# Mutating a minibinder against an archaeal DUF3227 protein

A phenylalanine in one of the target's helices lay against the starting binder, offering it both an aromatic ring to pack on and a backbone to hydrogen-bond with. The target was a DUF3227 domain-containing protein from a Candidatus Bathyarchaeota archaeon, and the 79-residue binder met it through its first and third helices. Every structure and every effect on binding described here came from computational prediction, and none was measured.

Target sequence: MDEFERLLLKTIDETLRYTFGDVTTQAIYDYLEKKSCPISEIPRKLNTFSIELRMILGTGRRQILGSAAILEKTILKKLCLKLGIEFNEKGPVVFSDYIKKLREVYNHGKVRKF

Starting binder: NKKKKIFKIFFKEALKVNKYVIEVLFGGESSEKIIKRLEKKAEKLAKKQIKTFTFDDIDDDFFLKLMSEINKLLEELLK

Predicted complex (target, then binder):
């Protein structure tokens, strides 16, 4: 697991524990494991993570105010802060696509340090 | 007044999410008992918070803050 994936998992964990506390967060992780998305595989199964998060939190009858979307946006904003990248409101809408974009920016930043 | 109505909408939505999470993750008779106890504690929390609520409290994180506050009550119940 590389540094980007470690930062992503740390950000997800911090956001979930802030929102739901330790007991409920562990129950969420147990649920994800039953869906073949254990914590260690979340960075490689982001679409599954996003889908199952919506199953847990409800699909949200109001897509703009859906709890899963708000949580994902919070994860993205916190990850951007950790990476020193400005959060882009016009960036990819799909969680996995935004993470892919952030990984690309992160990797290019490391290459430019020569 | 309009401030209190808006607070109640956000609070009800945050509570609804916490109840749904309990139903999905715990299920059955246990979830029903936990939800009823959570609702009672959440009503007391809402009465306290609505007294000092202003529109300046609504920021990007406001809904998550409400969900977190309600979840703290749930954690106390699960001890």
């Amino acid at each position: 697991m590389d540094e980007f994936e470690r930062l992503l998992l740390k950000t997800i964990d911090e956001t979930l524990r802030y929102t739901f506390g330790d007991v409920t967060t562990q129950a969420i992780y147990d649920y994800l494991e039953k869906k073949s998305c254990p914590i260690s595989e979340i960075p490689r199964k982001l679409n599954t993570f996003s889908i199952e998060l919506r199953m847990i939190l409800g699909t949200g009858r109001r897509q703009i105010l859906g709890s899963a979307a708000i949580l994902e946006k919070t994860i993205l904003k916190k990850l951007c802060l950790k990476l020193g990248i400005e959060f882009n409101e016009k960036g990819p809408v799909v969680f996995s696509d935004y993470i892919k974009k952030l990984r690309e920016v992160y990797n290019h930043g490391k290459v430019r340090k020569f | 007044n309009k401030k209190k109505k808006i607070f109640k909408i956000f609070f009800k939505e945050a509570l609804k999410v916490n109840k749904y999470v309990i139903e999905v993750l715990f299920g059955g008779e246990s979830s029903e008992k936990i939800i009823k106890r959570l609702e009672k504690k959440a009503e007391k929390l809402a009465k306290k918070q609505i007294k000092t609520f202003t529109f300046d409290d609504i920021d990007d994180d406001f809904f998550l803050k409400l969900m977190s506050e309600i979840n703290k009550l749930l954690e106390e119940l699960l001890k």

All mutations were in the binder. Each variant was built on and compared with the reference, meaning the best design up to that point.

## Variant 1

Leucine 64 was changed to glutamine, asparagine 71 to threonine and glutamate 75 to leucine, all in helix 3. Leu64 had packed on target Ile70 and Thr74, while Asn71 and Glu75 had hydrogen-bonded to the target backbone from Phe20 to Asp22.

With these mutations in the sequence, predicted affinity was lower. The binder could not be placed reliably. Lost nonpolar packing or lost hydrogen bonds could each have been responsible.

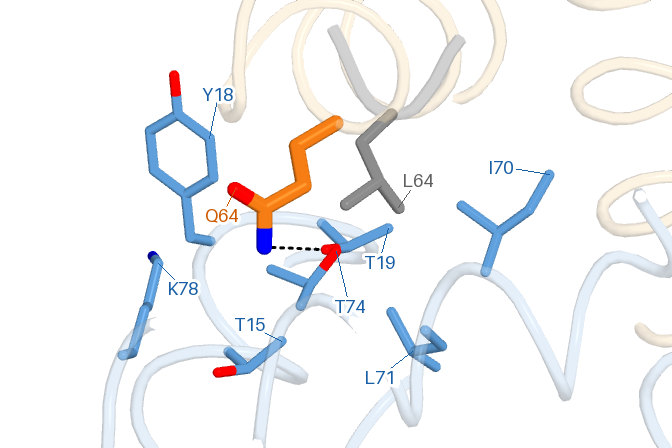
Leucine 64 to glutamine near target Thr19, Ile70 and Thr74, with the old side chain gray, the new one orange and target residues blue. Each close-up shows one of several predicted models, with close polar atoms joined by dashes; the text counts only contacts that most of the models share.

## Variant 2

Methionine 67, which packed on target Thr19 and Phe20 from helix 3, became arginine.

Modelled recognition of the target was poorer than in the reference, and no dependable complex emerged. A charged group was probably hard to accommodate against this largely nonpolar patch.

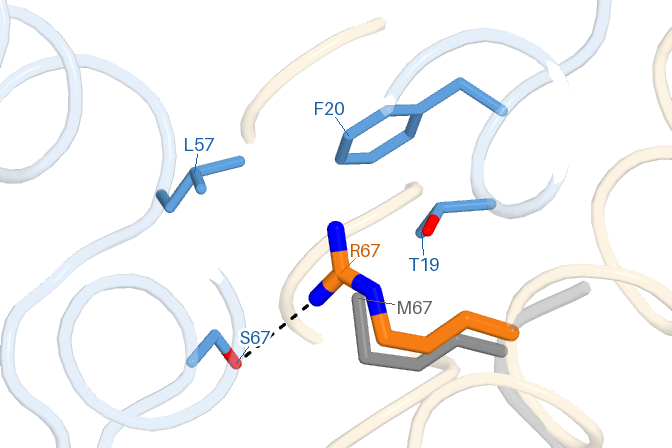
Methionine 67 to arginine, with target Thr19, Phe20, Leu57 and Ser67.

## Variant 3

In helix 1, valine 21 was mutated to leucine. The valine had rested on target Ile56 and Leu57.

This variant's computed binding roughly paralleled the reference, so it was not kept. Leucine also reached target Phe20, and binder Tyr20 gained a hydrogen bond to the backbone of target Met55, but the added contacts brought no clear benefit.

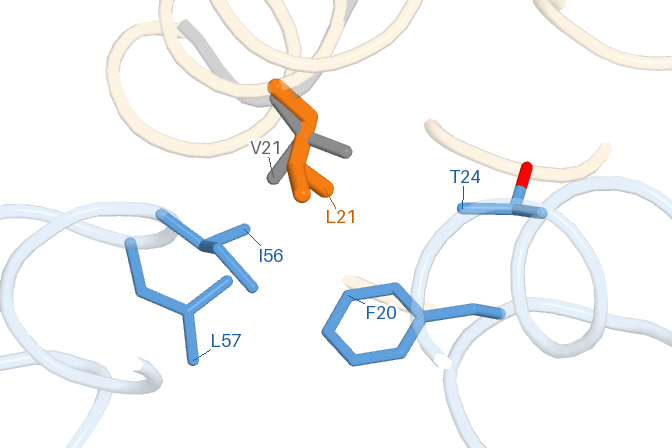
Valine 21 to leucine, with target Phe20, Ile56 and Leu57.

## Variant 4

Leucine 64 was changed to phenylalanine and leucine 74 to methionine. The first had packed on target Ile70 and Thr74, while the second only grazed target Thr24.

Predicted binding worsened, and the binder's position became uncertain. The ring may have been too bulky for position 64, although the methionine could not be ruled out.

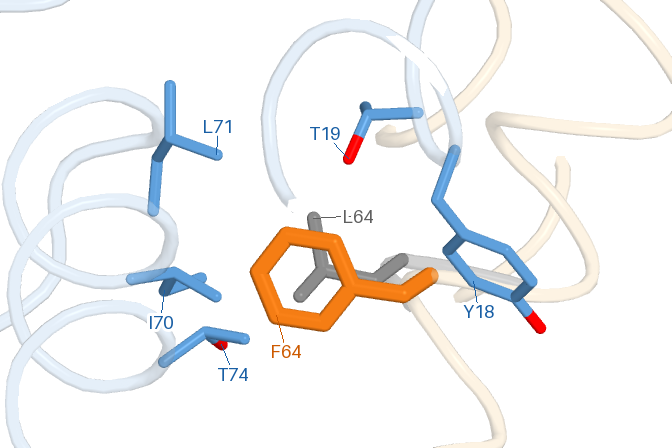
Leucine 64 to phenylalanine, with target Tyr18, Thr19, Ile70, Leu71 and Thr74.

## Variant 5

Leucine 64 was changed to isoleucine, a rearrangement of the same atoms beside target Ile70 and Thr74.

With it in place, the binder was predicted to outbind the reference by a wide margin, and this became the new reference. Ile64 left Thr74 and packed on target Tyr18, Thr19, Ile70 and Leu71, bridging two helices. Binder Asp60 gained packing on target Ile70 and a salt bridge to target Lys73. Branching closer to the backbone probably suited the shape of this groove.

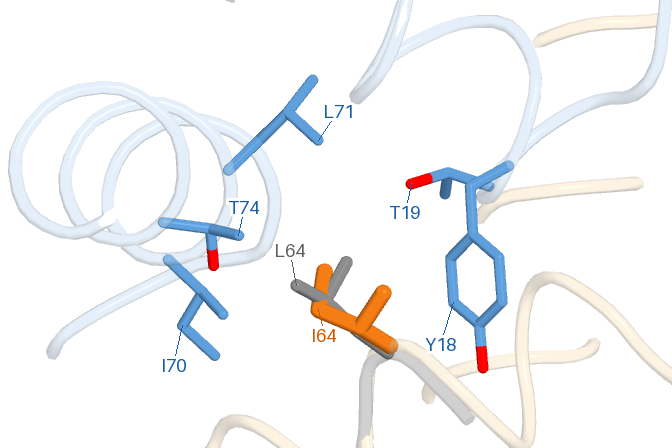
Leucine 64 to isoleucine, with target Tyr18, Thr19, Ile70, Leu71 and Thr74.

## Variant 6

This variant combined glutamate 13 to valine, tyrosine 20 to arginine and aspartate 57 to lysine. Only Tyr20, in helix 1, had made steady contact, lying along target Ile56, Leu57 and Gly58.

Predicted affinity rose, and all three mutations entered the reference. Arg20 kept that packing and hydrogen-bonded to the backbone of target Met55 and Ile56. Val13 brushed target Leu65, Lys57 made no lasting contact, and binder Val21 lost target Ile56. Arginine's long stem and hydrogen-bond donors offered a plausible explanation, but its effect was not isolated.

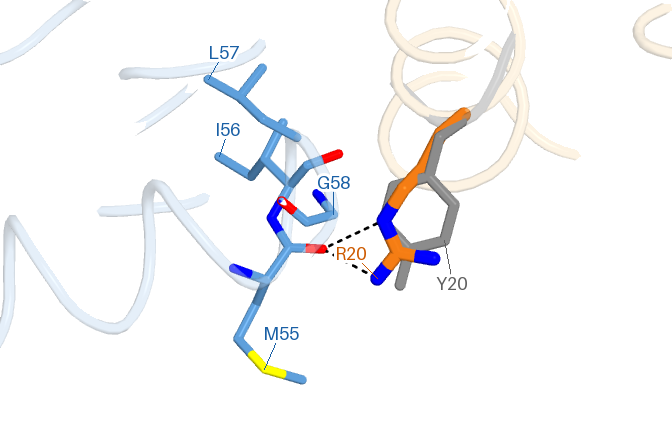
Tyrosine 20 to arginine, with target Met55, Ile56, Leu57 and Gly58.

## Variant 7

Valine 17 in helix 1, by then touching target Leu57 and Ser67, was trimmed to alanine.

Computed recognition improved over the reference, and the alanine was carried forward. It touched only Leu57. Binder Asp60 regained a salt bridge to target Lys77, while binder Ser68 and Glu75 lost contacts with target Tyr18 and Asp22, respectively. The contacts did not clearly explain the gain, though a smaller side chain may have let the helix settle more comfortably.

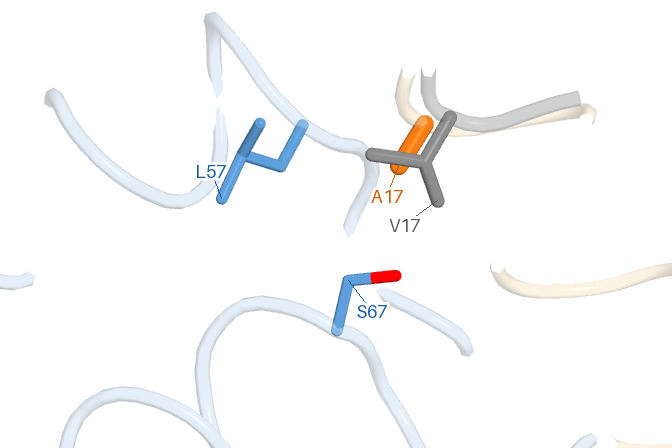
Valine 17 to alanine, with target Leu57 and Ser67.

## Variant 8

Phenylalanine 63 in helix 3 was mutated to asparagine. Its ring had covered target Ser67 and Ile70.

In the prediction, this variant's binding badly underperformed the reference, with no trustworthy arrangement of the two chains. A short polar amide probably could not replace the broad nonpolar face against Ile70.

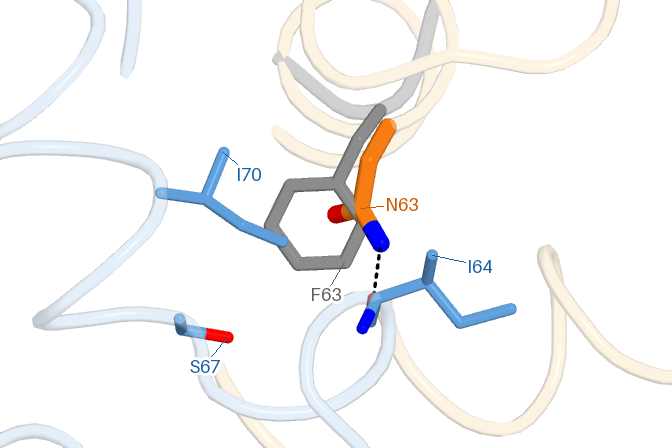
Phenylalanine 63 to asparagine, with target Ile64, Ser67 and Ile70.

## Variant 9

Phenylalanine 10 in helix 1, which packed on the target's loop residue Leu65, became leucine.

Modelled binding worsened. Leu10 made no persistent contact, and binder Ala17 came away from target Leu57. The cost may have come from this wider loosening of helix 1 as much as from losing the ring.

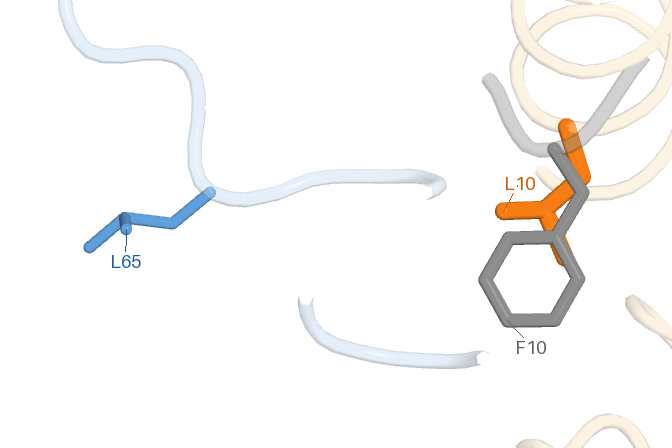
Phenylalanine 10 to leucine, with target Leu65.

## Variant 10

Glutamate 75, near the end of helix 3, was changed to tryptophan. It had only skimmed the target from Phe20 to Thr24.

With tryptophan in place, the binder was predicted to fall far short of the reference. Trp75 did pack on target Val23, so the contacts alone did not account for the drop. Its large, rigid ring may have fitted this edge poorly.

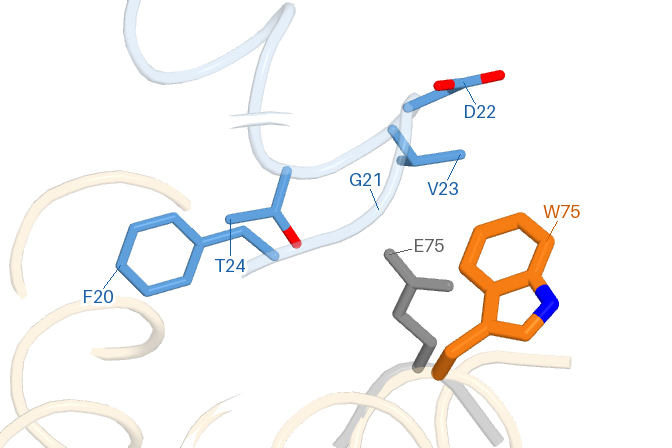
Glutamate 75 to tryptophan, with target Phe20 through Thr24.

## Variant 11

Phenylalanine 26 became leucine, aspartate 60 phenylalanine and glutamate 75 lysine. Phe26, in a loop, had packed on target Ala27. Asp60 had touched target Ile70 and paired with target Lys73 and Lys77, while Glu75 made only glancing contact.

Expected affinity was much lower, and no convincing complex formed in the model. Removing the acid that faced the lysines was a likely cause, but the other mutations may have shared in the loss.

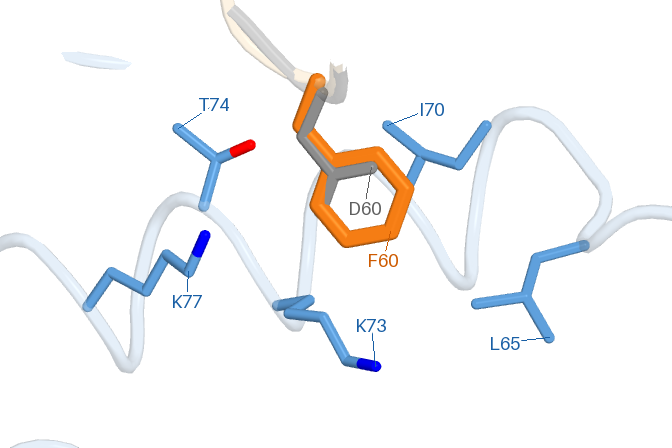
Aspartate 60 to phenylalanine, with target Ile70, Lys73 and Lys77.

## Variant 12

Arginine 20 was changed to phenylalanine and asparagine 71 to leucine. Arg20 had lain along target Ile56 to Gly58 and bonded to the backbone of target Met55 and Ile56. Asn71 had packed on target Phe20 and bonded to target Thr24.

Predicted recognition was far poorer than in the reference, and the binding mode was unresolved. Neither new side chain could form hydrogen bonds, which may have mattered at either site or both.

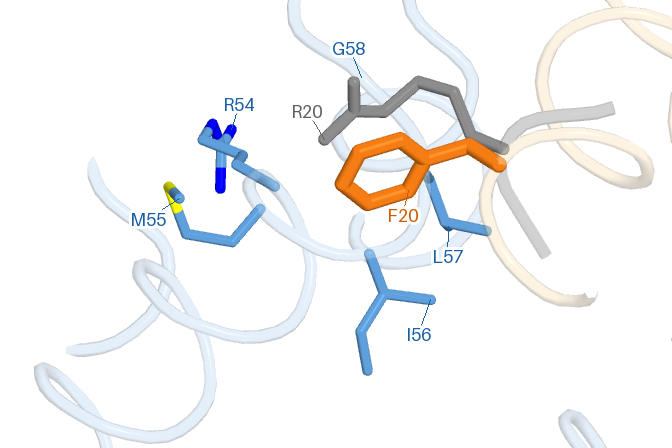
Arginine 20 to phenylalanine, with target Arg54 through Gly58.

## Variant 13

Phenylalanine 26 and phenylalanine 63 each became methionine. The former had touched target Ala27, and the latter target Ser67 and Ile70.

This variant's computed binding fell well below the reference. Met26 made no steady contact, and Met63 kept only Ile70. Binder Asp60 added packing on target Lys73, but binder Ala17, Leu25 and Ile64 each lost some. Flexible chains seemed poor substitutes for flat rings, though the two effects could not be separated.

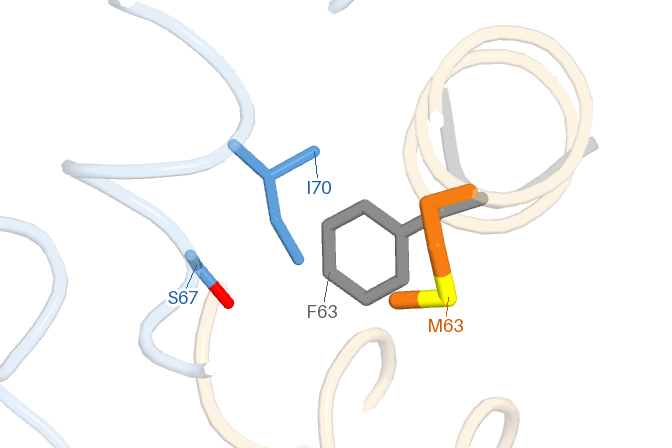
Phenylalanine 63 to methionine, with target Ser67 and Ile70.

## Variant 14

Phenylalanine 10 was mutated to lysine and alanine 17 to serine. They had packed on target Leu65 and Leu57, respectively.

Predicted binding improved, making this the reference. Ser17 stayed on Leu57 and hydrogen-bonded to its backbone and to target Ser67. Binder Glu75 gained hydrogen bonds to target Thr24, while binder Arg20 lost its bond to target Ile56 and binder Met67 its packing on target Thr19.

Lys10 made no steady contact, so the ring on Leu65 was dispensable here. The small hydroxyl at position 17 may have compensated by anchoring helix 1, but it was never tested alone.

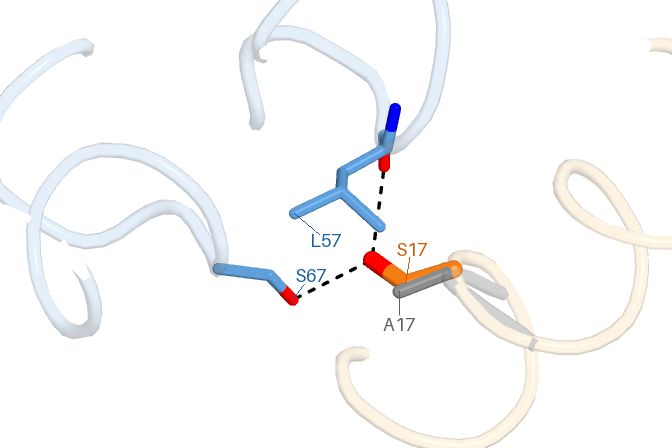
Alanine 17 to serine, with target Leu57 and Ser67.

## Variant 15

Methionine 67 was changed to leucine and glutamate 75 to isoleucine. Met67 had been packing on target Phe20 and Ser67, while Glu75 touched target Val23 and hydrogen-bonded to target Thr24.

With both in place, the binder was predicted to outbind the reference, and both were retained. Leu67 packed on target Thr19 and Phe20, and Ile75 on Val23. Binder Ser68 moved its hydrogen bond from the backbone of target Tyr18 to that of Thr19, while binder Arg20 and Phe26 lost some packing. Compact nonpolar side chains may have fitted well enough to outweigh the lost Thr24 bonds, though neither could be credited alone.

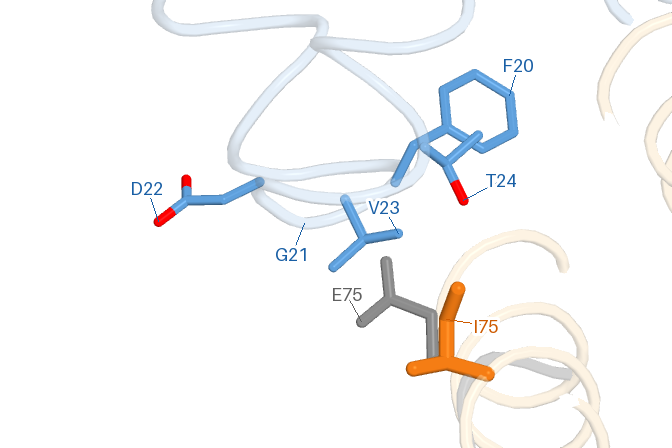
Glutamate 75 to isoleucine, with target Phe20 through Thr24.

## Variant 16

Serine 30 became glycine and threonine 54 became aspartate. Both lay in loops with no regular target contact.

Predicted affinity was essentially unchanged, and the reference stayed as it was. The new residues also stayed clear of the target, which probably explained the lack of effect.

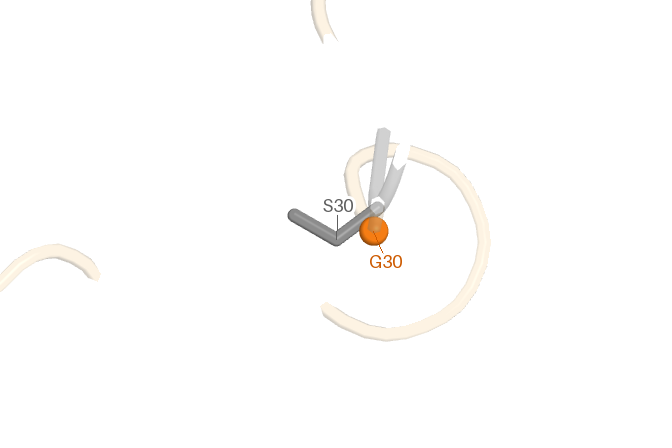
Serine 30 to glycine, with no target residue close enough to be drawn.

## Variant 17

This variant carried lysine 10 to phenylalanine, serine 68 to tyrosine and asparagine 71 to isoleucine. Lys10 had made no steady contact. Ser68 had packed on target Thr19 and bonded to its backbone, while Asn71 touched target Phe20 and bonded to target Thr24.

Modelled recognition was far poorer than in the reference, with no reliable placement of the binder. Because earlier references had tolerated Phe10, crowding at position 68 or lost hydrogen bonds on helix 3 seemed the likelier causes.

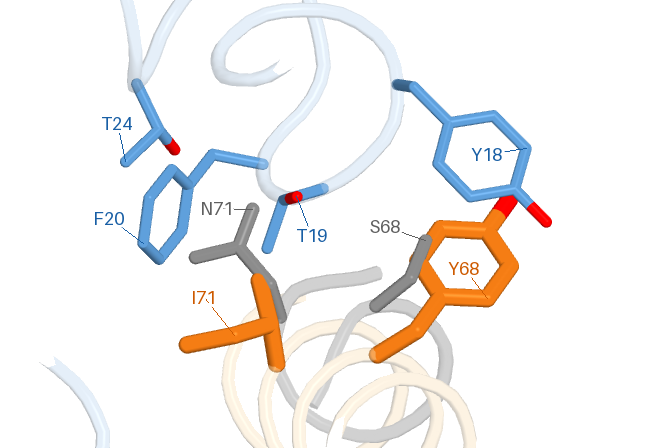
Serine 68 to tyrosine and asparagine 71 to isoleucine, with target Tyr18, Thr19, Phe20 and Thr24.

## What this target wants from a binder

Variant 15 was the best design overall, with a confidently modelled interface and far better predicted binding than the start. It carried Lys10, Val13, Ser17, Arg20, Lys57, Ile64, Leu67 and Ile75.

Final binder: NKKKKIFKIKFKVALKSNKRVIEVLFGGESSEKIIKRLEKKAEKLAKKQIKTFTFDKIDDDFFIKLLSEINKLLIELLK

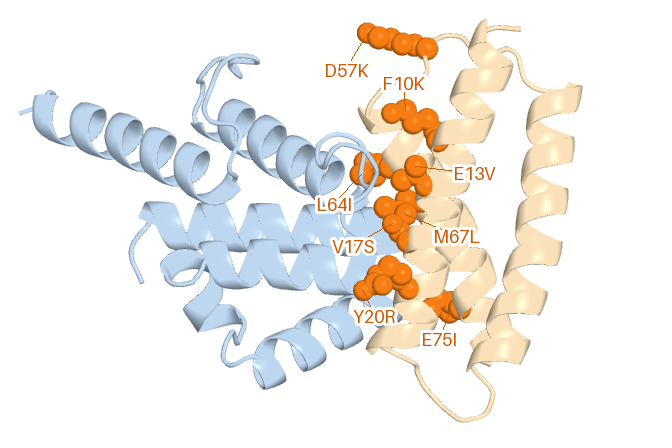
The final complex, with the target pale blue, the binder pale orange and the side chains that differ from the start as orange spheres.

The predictions favored a closely fitted nonpolar face on helix 3. Ile64, between target Tyr18, Thr19, Ile70 and Leu71, gave the largest gain from a single mutation. Beside it, they favored an aromatic ring at 63 over target Ser67 and Ile70, and an uncharged, nonpolar residue at 67 against target Thr19 and Phe20. Ile75 covered target Val23, while Val24, Leu25 and Phe26 extended the packing across target Val23, Ala27, Ile28, Tyr31 and Ile56.

Around this core, the favored designs had a small residue at 17, where serine bonded to target Leu57 and Ser67, and arginine at 20 reaching the backbone of target Met55. They also kept an acid at 60 facing target Lys73, and small polar side chains at 68 and 71 bonding to target Thr19 and Thr24. Support for these polar partners came largely from combined mutations, so their individual importance remained uncertain.

The predictions argued against arginine at 67, asparagine at 63 and tryptophan at 75. More tentatively, they disfavored large rings at 64 and 68 and the replacement of polar partners with nonpolar side chains at 20, 60 and 71.